Interviewer: A lone tryptophan sits on a strand at the binding site of our target, a DUF1488 domain-containing protein from Hyphomicrobiales.

The target reads: MMAISFPNTSRSYDPLKRCVRFWGYDSTFEISFYLAEDALQKFSPQPQMDEAVSLSVFDGNRKRIERAAHAAYERQRRSFYMLSKADF

The binder is an antibody Fv, with heavy (HC) and light (LC) chains each numbered sequentially, and it starts as: VH: QVQLQESGPGLVKPSETLSLTCTVSGGSISSTNDIWGWIRQPPGKGLEWIGSIFNSGFAFYNPSLKSRVTISVDTSKNQFSLKMNSMTAADTAVYYCARGRFAFDESSDQPTFNGLDYWGQGTLVTVSS VL: QSALTQPPSVSGAPGQRVAISCTGSSANIFKDRGVHWYQQLPRTAPKLLIYGNDKRPSGVPDRFSGSQSGTSASLVITGLQPEDEADYFCQSYDFSLRLEVFGTGTKVTVL

Computed backbone of the complex, before any changes:
């Protein structure tokens, strides 16, 4: 089993990609995750998905998002992931 | 100033279990930006990573040792511990505990590991009958 | 089985420059990771000397510098001093083995 940890709640919004960034840790190696806008819309449909709304939706769904990130890491171990609505 | 101190027996018989504790003072093990490690060094030889743990209790192990190693954390005592089963003469070494820190790096726009910045003094563990 | 290979020893006279190499056996060991360097004086614990390839912690003199390219990293000591006589270890994470790897170690002798 490939373990990955989410020891903190760090995340940030990328306005060019319209994604939320967050990180998991495999020992001292940080794994980059992006959560795409289509997943955010699936969690909470919104007419406008700006930074404040995106981070709020992310924070309200963090456990679900981290479970999907963990599953993606176990399925195929990479250093970078883009999670979309298909991952939920 | 953060200080780490290993404690435990210096002599272990073959096939028995080693138990070591690292006590952290001048700082908190509860920091979410830190990882806590155990490293050993056989006399006159190099350094070998045993494993590491976050304050949540999530641990990572050297694959060659994983079957006989357990690392745990007790945040209420500001301590983390190493348990290693089935000790042999090849396990004779100085055992160190250490802290690693992650910090946001503006050049890569992400958290990065900044090395093991605090080490204990080390404790010699001899495996002998 | 992954190793970070260092020369067993290097030497130099006071004031001279020495360089210590750290070469990975896997293309992925340095790909997205920094290399960290530790100095170990006789009978003491290791001390962090360089992190993230080239960054110095507070209190480390600027005569110590690091670099990384490809599968190799280097620690350079300029203005070599007698107190620099120590063992030096590199460290990085091997992604494919899921292993924190220390280099084989280099003894620096000041002549």

Designer: That tryptophan is the target's Trp23. Every structure and outcome here is computed, not measured. Each round is compared with the parent sequence, the best design so far.

Interviewer: Should HC Pro111Phe/LC Arg33Lys/LC Phe95Gly go into affinity maturation?

Designer: No; the set is predicted to undermine binding severely. In the parent, HC Pro111 rests on target Trp23, LC Arg33 pairs with target Glu30, and LC Phe95 lies against target Phe29, Arg77 and Arg78. The variant has no reliable placement, and no single replacement can be blamed.

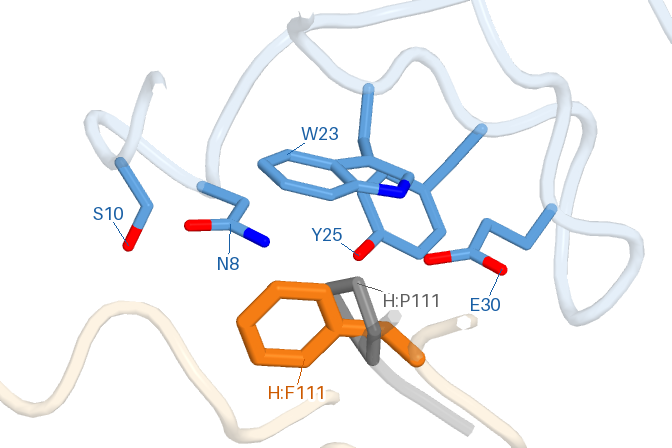
HC Pro111Phe near target Trp23, Tyr25 and Glu30, with the old side chain gray, the new one orange and target residues blue. These views use one predicted model apiece and draw its polar contacts as dashes; the text goes by what most predictions agree on, which may be fewer bonds.

Interviewer: With HC Ser52Arg, in CDR-H2, would the complex be more or less stable?

Designer: Much less stable, by prediction. Serine only grazes target Ser27, and arginine does no more, while HC Gln110 loses its hydrogen bond to target Glu30. The contacts don't explain so large a drop, though a long, charged side chain may fit poorly here.

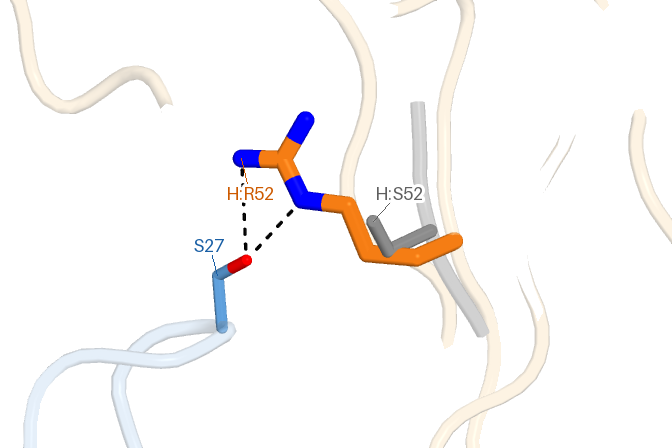
HC Ser52Arg beside target Ser27.

Interviewer: Does LC Phe95Asp, in CDR-L3, strengthen binding?

Designer: No, predicted binding gets weaker. Aspartate still touches target Phe29 but gives up the packing against Arg77 and Arg78 and the backbone hydrogen bond to Arg77. A small, charged group is probably a poor cover for that broad surface.

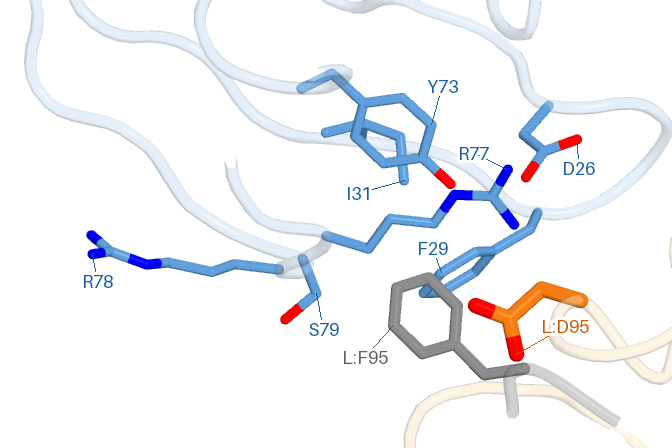
LC Phe95Asp among target Phe29, Tyr73, Arg77 and Arg78.

Interviewer: Should HC Ser52Thr go into affinity maturation?

Designer: Yes; it seems to boost predicted binding, and it joins the parent sequence. Threonine forms a hydrogen bond to target Ser27, which serine hardly reaches. Its branched side chain may hold the hydroxyl in position while staying compact. Contacts with target Glu30 also change hands, from HC Gln110's hydrogen bond to HC Phe102 and the backbone of HC Phe113.

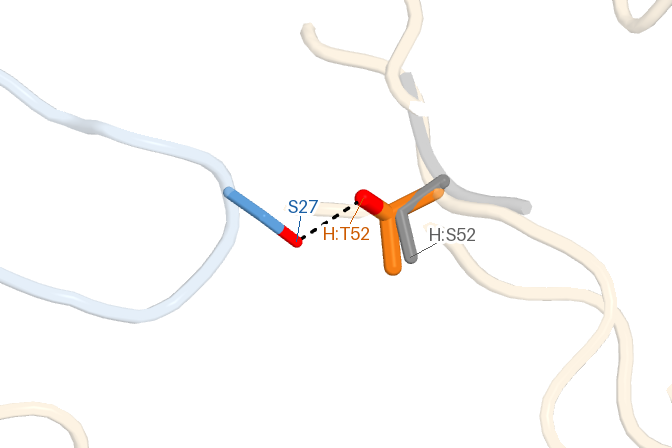
HC Ser52Thr beside target Ser27.

Interviewer: What would HC Ile35Leu/LC Phe95Ile/LC Arg98Phe do to the stability of the complex?

Designer: It is modelled as less stable. HC Leu35 keeps the contacts with target Ser27 and Thr28, and LC Ile95 reaches target Tyr73 but loses the backbone bond to Arg77. Phenylalanine at LC 98 forfeits arginine's salt bridge to target Asp26 and its hydrogen bond to the Ala3 backbone. Those polar losses are plausible causes, but none is tested alone.

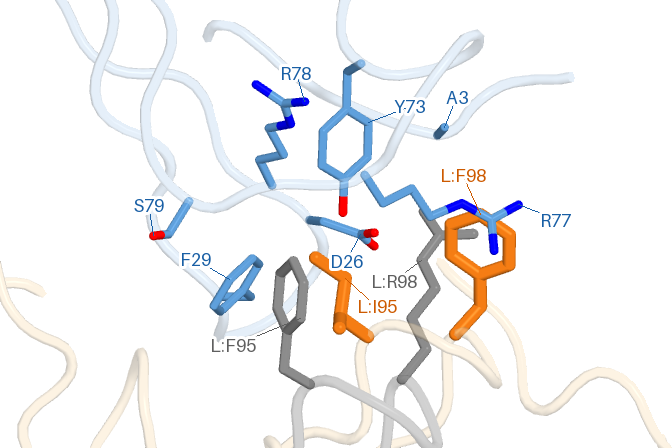
LC Phe95Ile/LC Arg98Phe near target Ala3, Asp26, Phe29, Tyr73 and Arg77.

Interviewer: Does LC Phe95Asp strengthen binding now that the parent carries HC Thr52?

Designer: No, predicted binding gets far weaker. This time aspartate keeps the backbone bond and forms a salt bridge with target Arg77, but the packing on Phe29, Arg77 and Arg78 disappears. I infer that an ion pair cannot make up for the lost nonpolar contact.

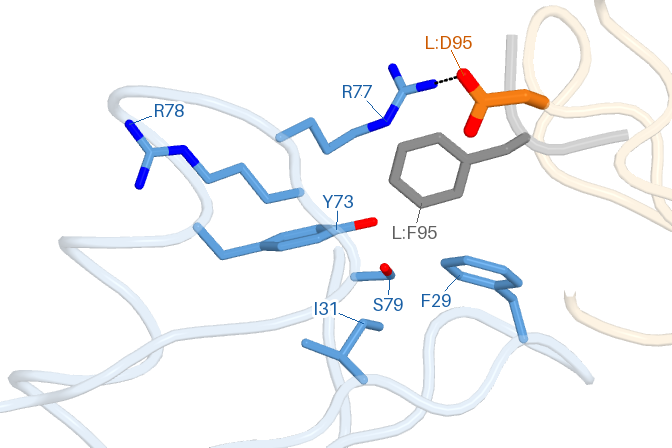
LC Phe95Asp near target Phe29, Arg77 and Arg78.

Interviewer: Should HC Pro111Leu, in CDR-H3, go into affinity maturation?

Designer: No; it is expected to undermine binding. Leucine lies on target Trp23 just as proline does, but HC Phe102 and HC Phe113 both lose touch with target Glu30. Proline restricts the backbone, so it may be shaping the loop as well as supplying a contact.

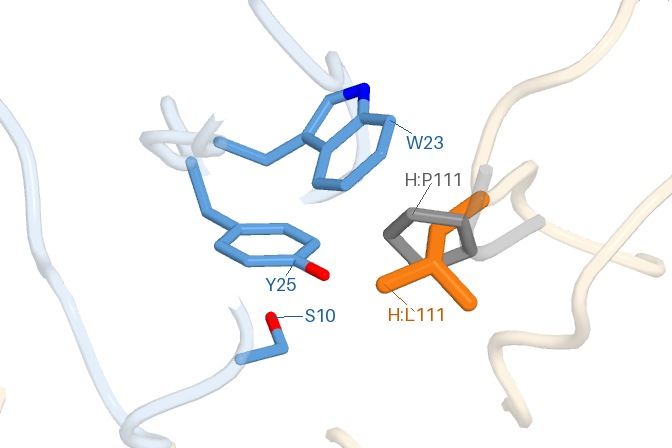
HC Pro111Leu near target Ser10, Trp23 and Tyr25.

Interviewer: If HC Phe102Met went into the same loop, would the complex be more or less stable?

Designer: Far less stable in the prediction. Phenylalanine meets target Tyr25, Thr28 and Glu30, and methionine retains only the first two. That seems a small loss for such a drop, so the flat, rigid ring may offer a fit that a flexible chain cannot.

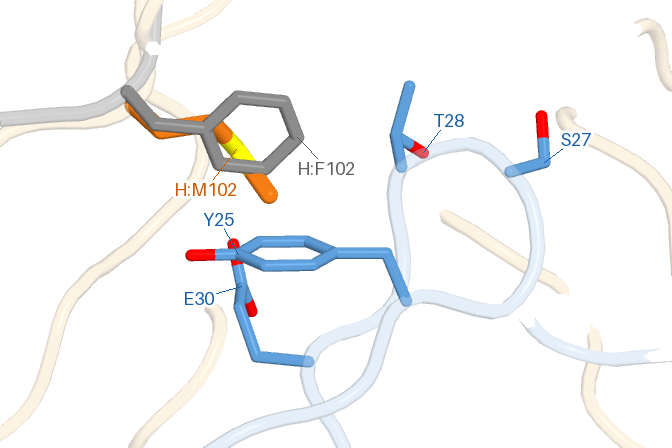
HC Phe102Met near target Tyr25, Thr28 and Glu30.

Interviewer: Does LC Tyr93Arg strengthen binding?

Designer: No, computed binding gets weaker. This CDR-L3 tyrosine hydrogen-bonds to target Asp26 and Arg77 and leans on Phe29. Arginine gains a salt bridge to Asp26 and still touches Phe29, but loses the bond to Arg77. It may be unfavorable to add positive charge so near target Arg77 and LC Arg98, or to remove a ring from beside target Phe29.

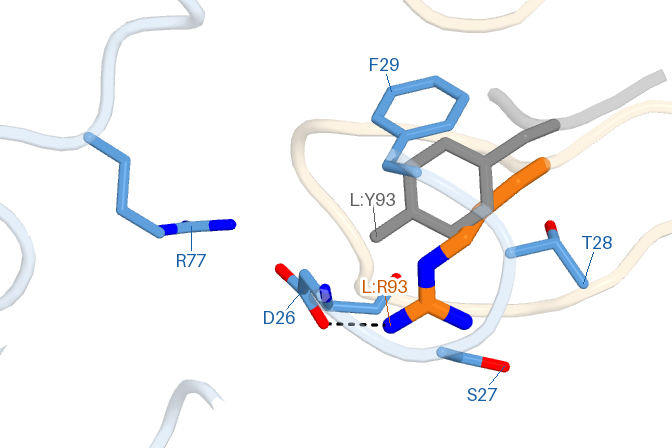
LC Tyr93Arg near target Asp26, Phe29 and Arg77.

Interviewer: Should HC Thr32Ile/HC Phe54Gln/HC Phe113His go into affinity maturation?

Designer: No; predicted binding suffers badly. In the parent, HC Thr32 touches target Asn8, HC Phe54 covers Ser5, Pro7 and Tyr25, and HC Phe113 sits against Thr28. The variant cannot be placed with confidence. Making two phenylalanines more polar could be costly, but the three effects can't be separated.

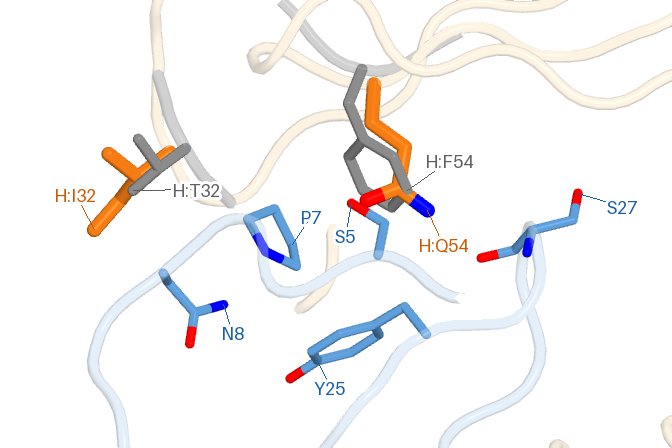
HC Phe54Gln/HC Thr32Ile near target Ser5, Pro7, Asn8 and Tyr25, with the variant laid onto the parent's pose.

Interviewer: Would HC Asn33Tyr/LC Tyr93Phe/LC Phe95Leu make the complex more or less stable?

Designer: More stable, as modelled, so all three enter the parent sequence. In CDR-H1, Tyr33 lies against target Asn8, which asparagine only brushes. LC Phe93 drops tyrosine's hydrogen bonds but packs against target Asp26 and Phe29. LC Leu95 keeps phenylalanine's contacts, including the backbone bond to target Arg77, and adds Tyr73 on the helix. Better packing may explain the gain, though the credit belongs to the set.

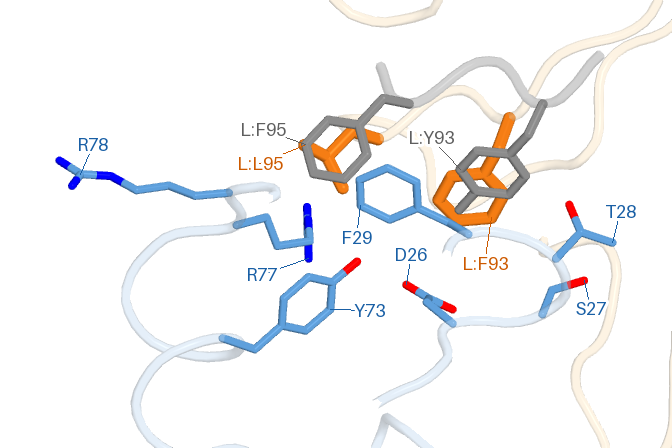
LC Phe95Leu/LC Tyr93Phe near target Asp26, Phe29, Tyr73, Arg77 and Arg78.

Interviewer: Does LC Glu100Asp, in CDR-L3, strengthen binding?

Designer: No, binding is predicted to weaken. Glutamate hydrogen-bonds to target Ser27, Thr28 and the Thr28 backbone. Aspartate keeps the side-chain bonds but loses the backbone bond and the packing on Ser27. The charge is the same, so the extra carbon's reach probably matters.

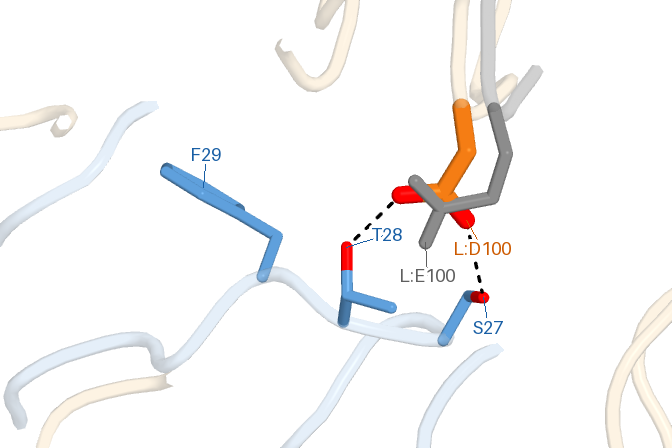
LC Glu100Asp beside target Ser27, Thr28 and Phe29.

Interviewer: Should HC Phe60Ser/HC Thr112Val/HC Phe113Asn go into affinity maturation?

Designer: No; the modelling suggests it undermines binding. HC Phe60, in CDR-H2, spans target Ser5, Tyr25, Asp26 and Ser27, whereas serine reaches only Ser27. HC Val112 makes no steady contact, though threonine makes hardly any. HC Asn113 bonds to the backbone of target Thr28, giving up packing on that residue and a backbone bond to Glu30. Losing two rings may be the cost, but neither loss is isolated.

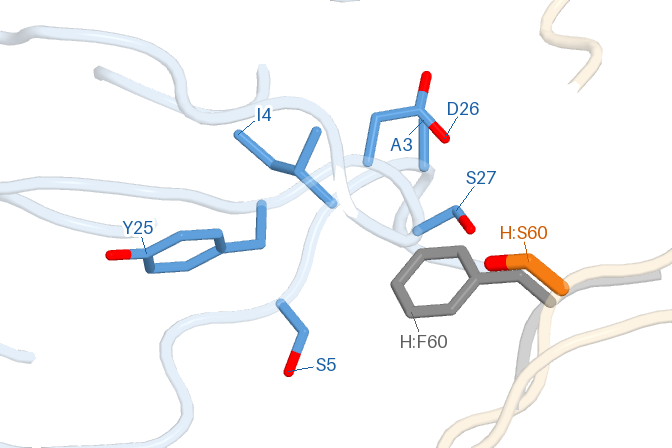
HC Phe60Ser near target Ser5, Tyr25, Asp26 and Ser27.

Interviewer: If HC Pro111Leu went into the current parent, would the complex be more or less stable?

Designer: Less stable again, by prediction. Here leucine leaves target Trp23, touching Asn8 and making a backbone hydrogen bond to Glu30 instead. Leucine falls short whether or not it stays on the tryptophan, which fits the idea that proline sets the loop's shape.

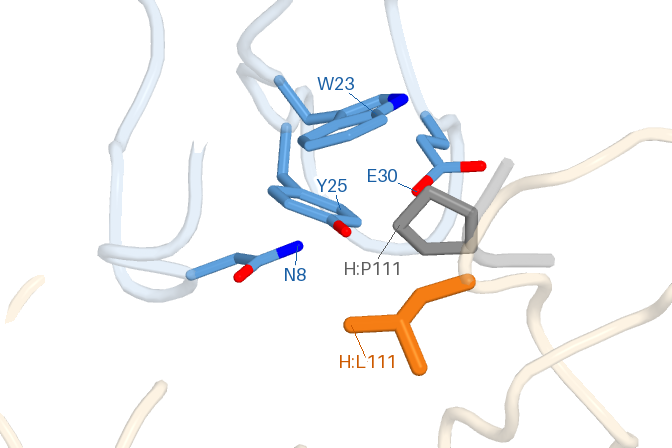
HC Pro111Leu near target Asn8, Trp23, Tyr25 and Glu30.

Interviewer: Does HC Phe60Leu strengthen binding?

Designer: No, modelled binding gets much weaker. Leucine holds on to target Asp26 and Ser27 but misses Ser5 and Tyr25, and nearby HC Phe54 loses Ser5 too. Being hydrophobic is apparently not enough; spanning these residues seems to take the ring's breadth.

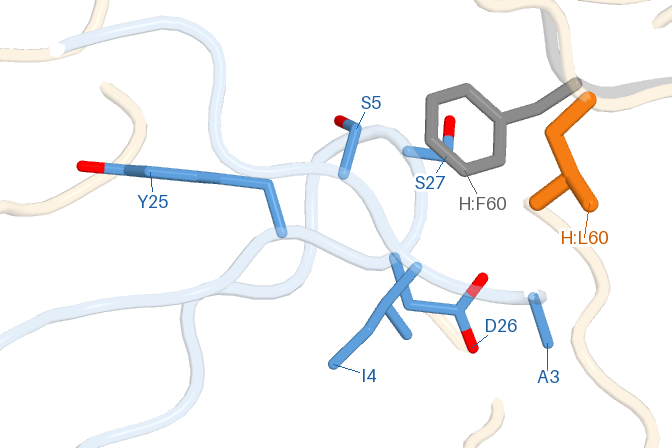
HC Phe60Leu near target Ser5, Tyr25, Asp26 and Ser27.

Interviewer: Should HC Phe60Tyr go into affinity maturation?

Designer: No; it is predicted to undermine binding sharply. The antibody takes a different pose, in which tyrosine has none of phenylalanine's contacts and no steady replacement for them. Perhaps the original site has no room or partner for a hydroxyl, but the changed pose leaves that uncertain.

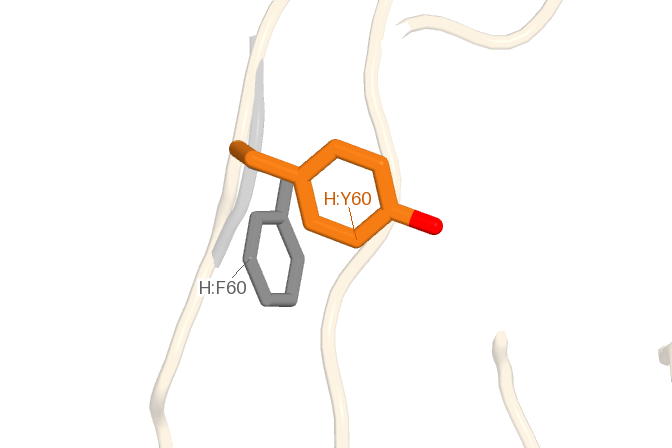
HC Phe60Tyr, with the old binder laid onto the new pose and no target residue close enough to be drawn.

Interviewer: With HC Phe58Leu, also in CDR-H2, would the complex be more or less stable?

Designer: Less stable, the prediction says. Phenylalanine lies along the target's N-terminal stretch, from Met2 to Ser5, while leucine keeps only Ala3 and Ser5. HC Phe60 picks up target Ile4, but that apparently doesn't compensate for the smaller side chain.

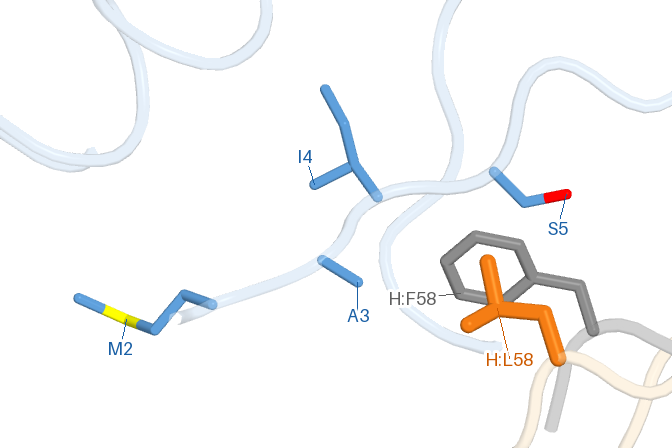
HC Phe58Leu beside target Met2, Ala3, Ile4 and Ser5.

Interviewer: Which design comes out best overall?

Designer: The one carrying HC Asn33Tyr/HC Ser52Thr/LC Tyr93Phe/LC Phe95Leu. Its predicted binding is far better than the starting antibody's, and its interface is modelled with confidence.

Its sequence is: VH: QVQLQESGPGLVKPSETLSLTCTVSGGSISSTYDIWGWIRQPPGKGLEWIGTIFNSGFAFYNPSLKSRVTISVDTSKNQFSLKMNSMTAADTAVYYCARGRFAFDESSDQPTFNGLDYWGQGTLVTVSS VL: QSALTQPPSVSGAPGQRVAISCTGSSANIFKDRGVHWYQQLPRTAPKLLIYGNDKRPSGVPDRFSGSQSGTSASLVITGLQPEDEADYFCQSFDLSLRLEVFGTGTKVTVL

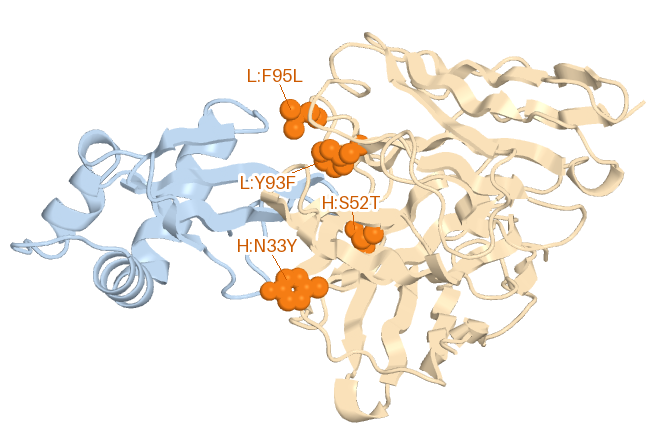
The whole final complex, with the target pale blue, the binder pale orange and the side chains that differ from the start as orange spheres.

Interviewer: So what does this target want from a binder?

Designer: The predictions favor broad, well-fitted packing, with phenylalanine at HC 58 along the target's N-terminus and at HC 60 and HC 102 against target Tyr25. They favor proline at HC 111 by target Trp23, and a nonpolar side chain such as leucine at LC 95 among target Phe29, Tyr73, Arg77 and Arg78. That leucine, HC Tyr33 and LC Phe93 are supported only as a set.

Polar contacts center on the target's turn from Asp26 to Thr28. The predictions favor threonine at HC 52 for Ser27 and glutamate at LC 100 for Ser27 and Thr28. LC Arg98, paired with target Asp26, looks worth keeping, as do HC Phe54 and HC Phe113, though none is changed alone.

What they disfavor is trading those HC rings for aliphatic side chains, adding a hydroxyl at HC 60, shortening LC Glu100, or introducing arginine at HC 52 or LC 93 or aspartate at LC 95, even where a new salt bridge forms.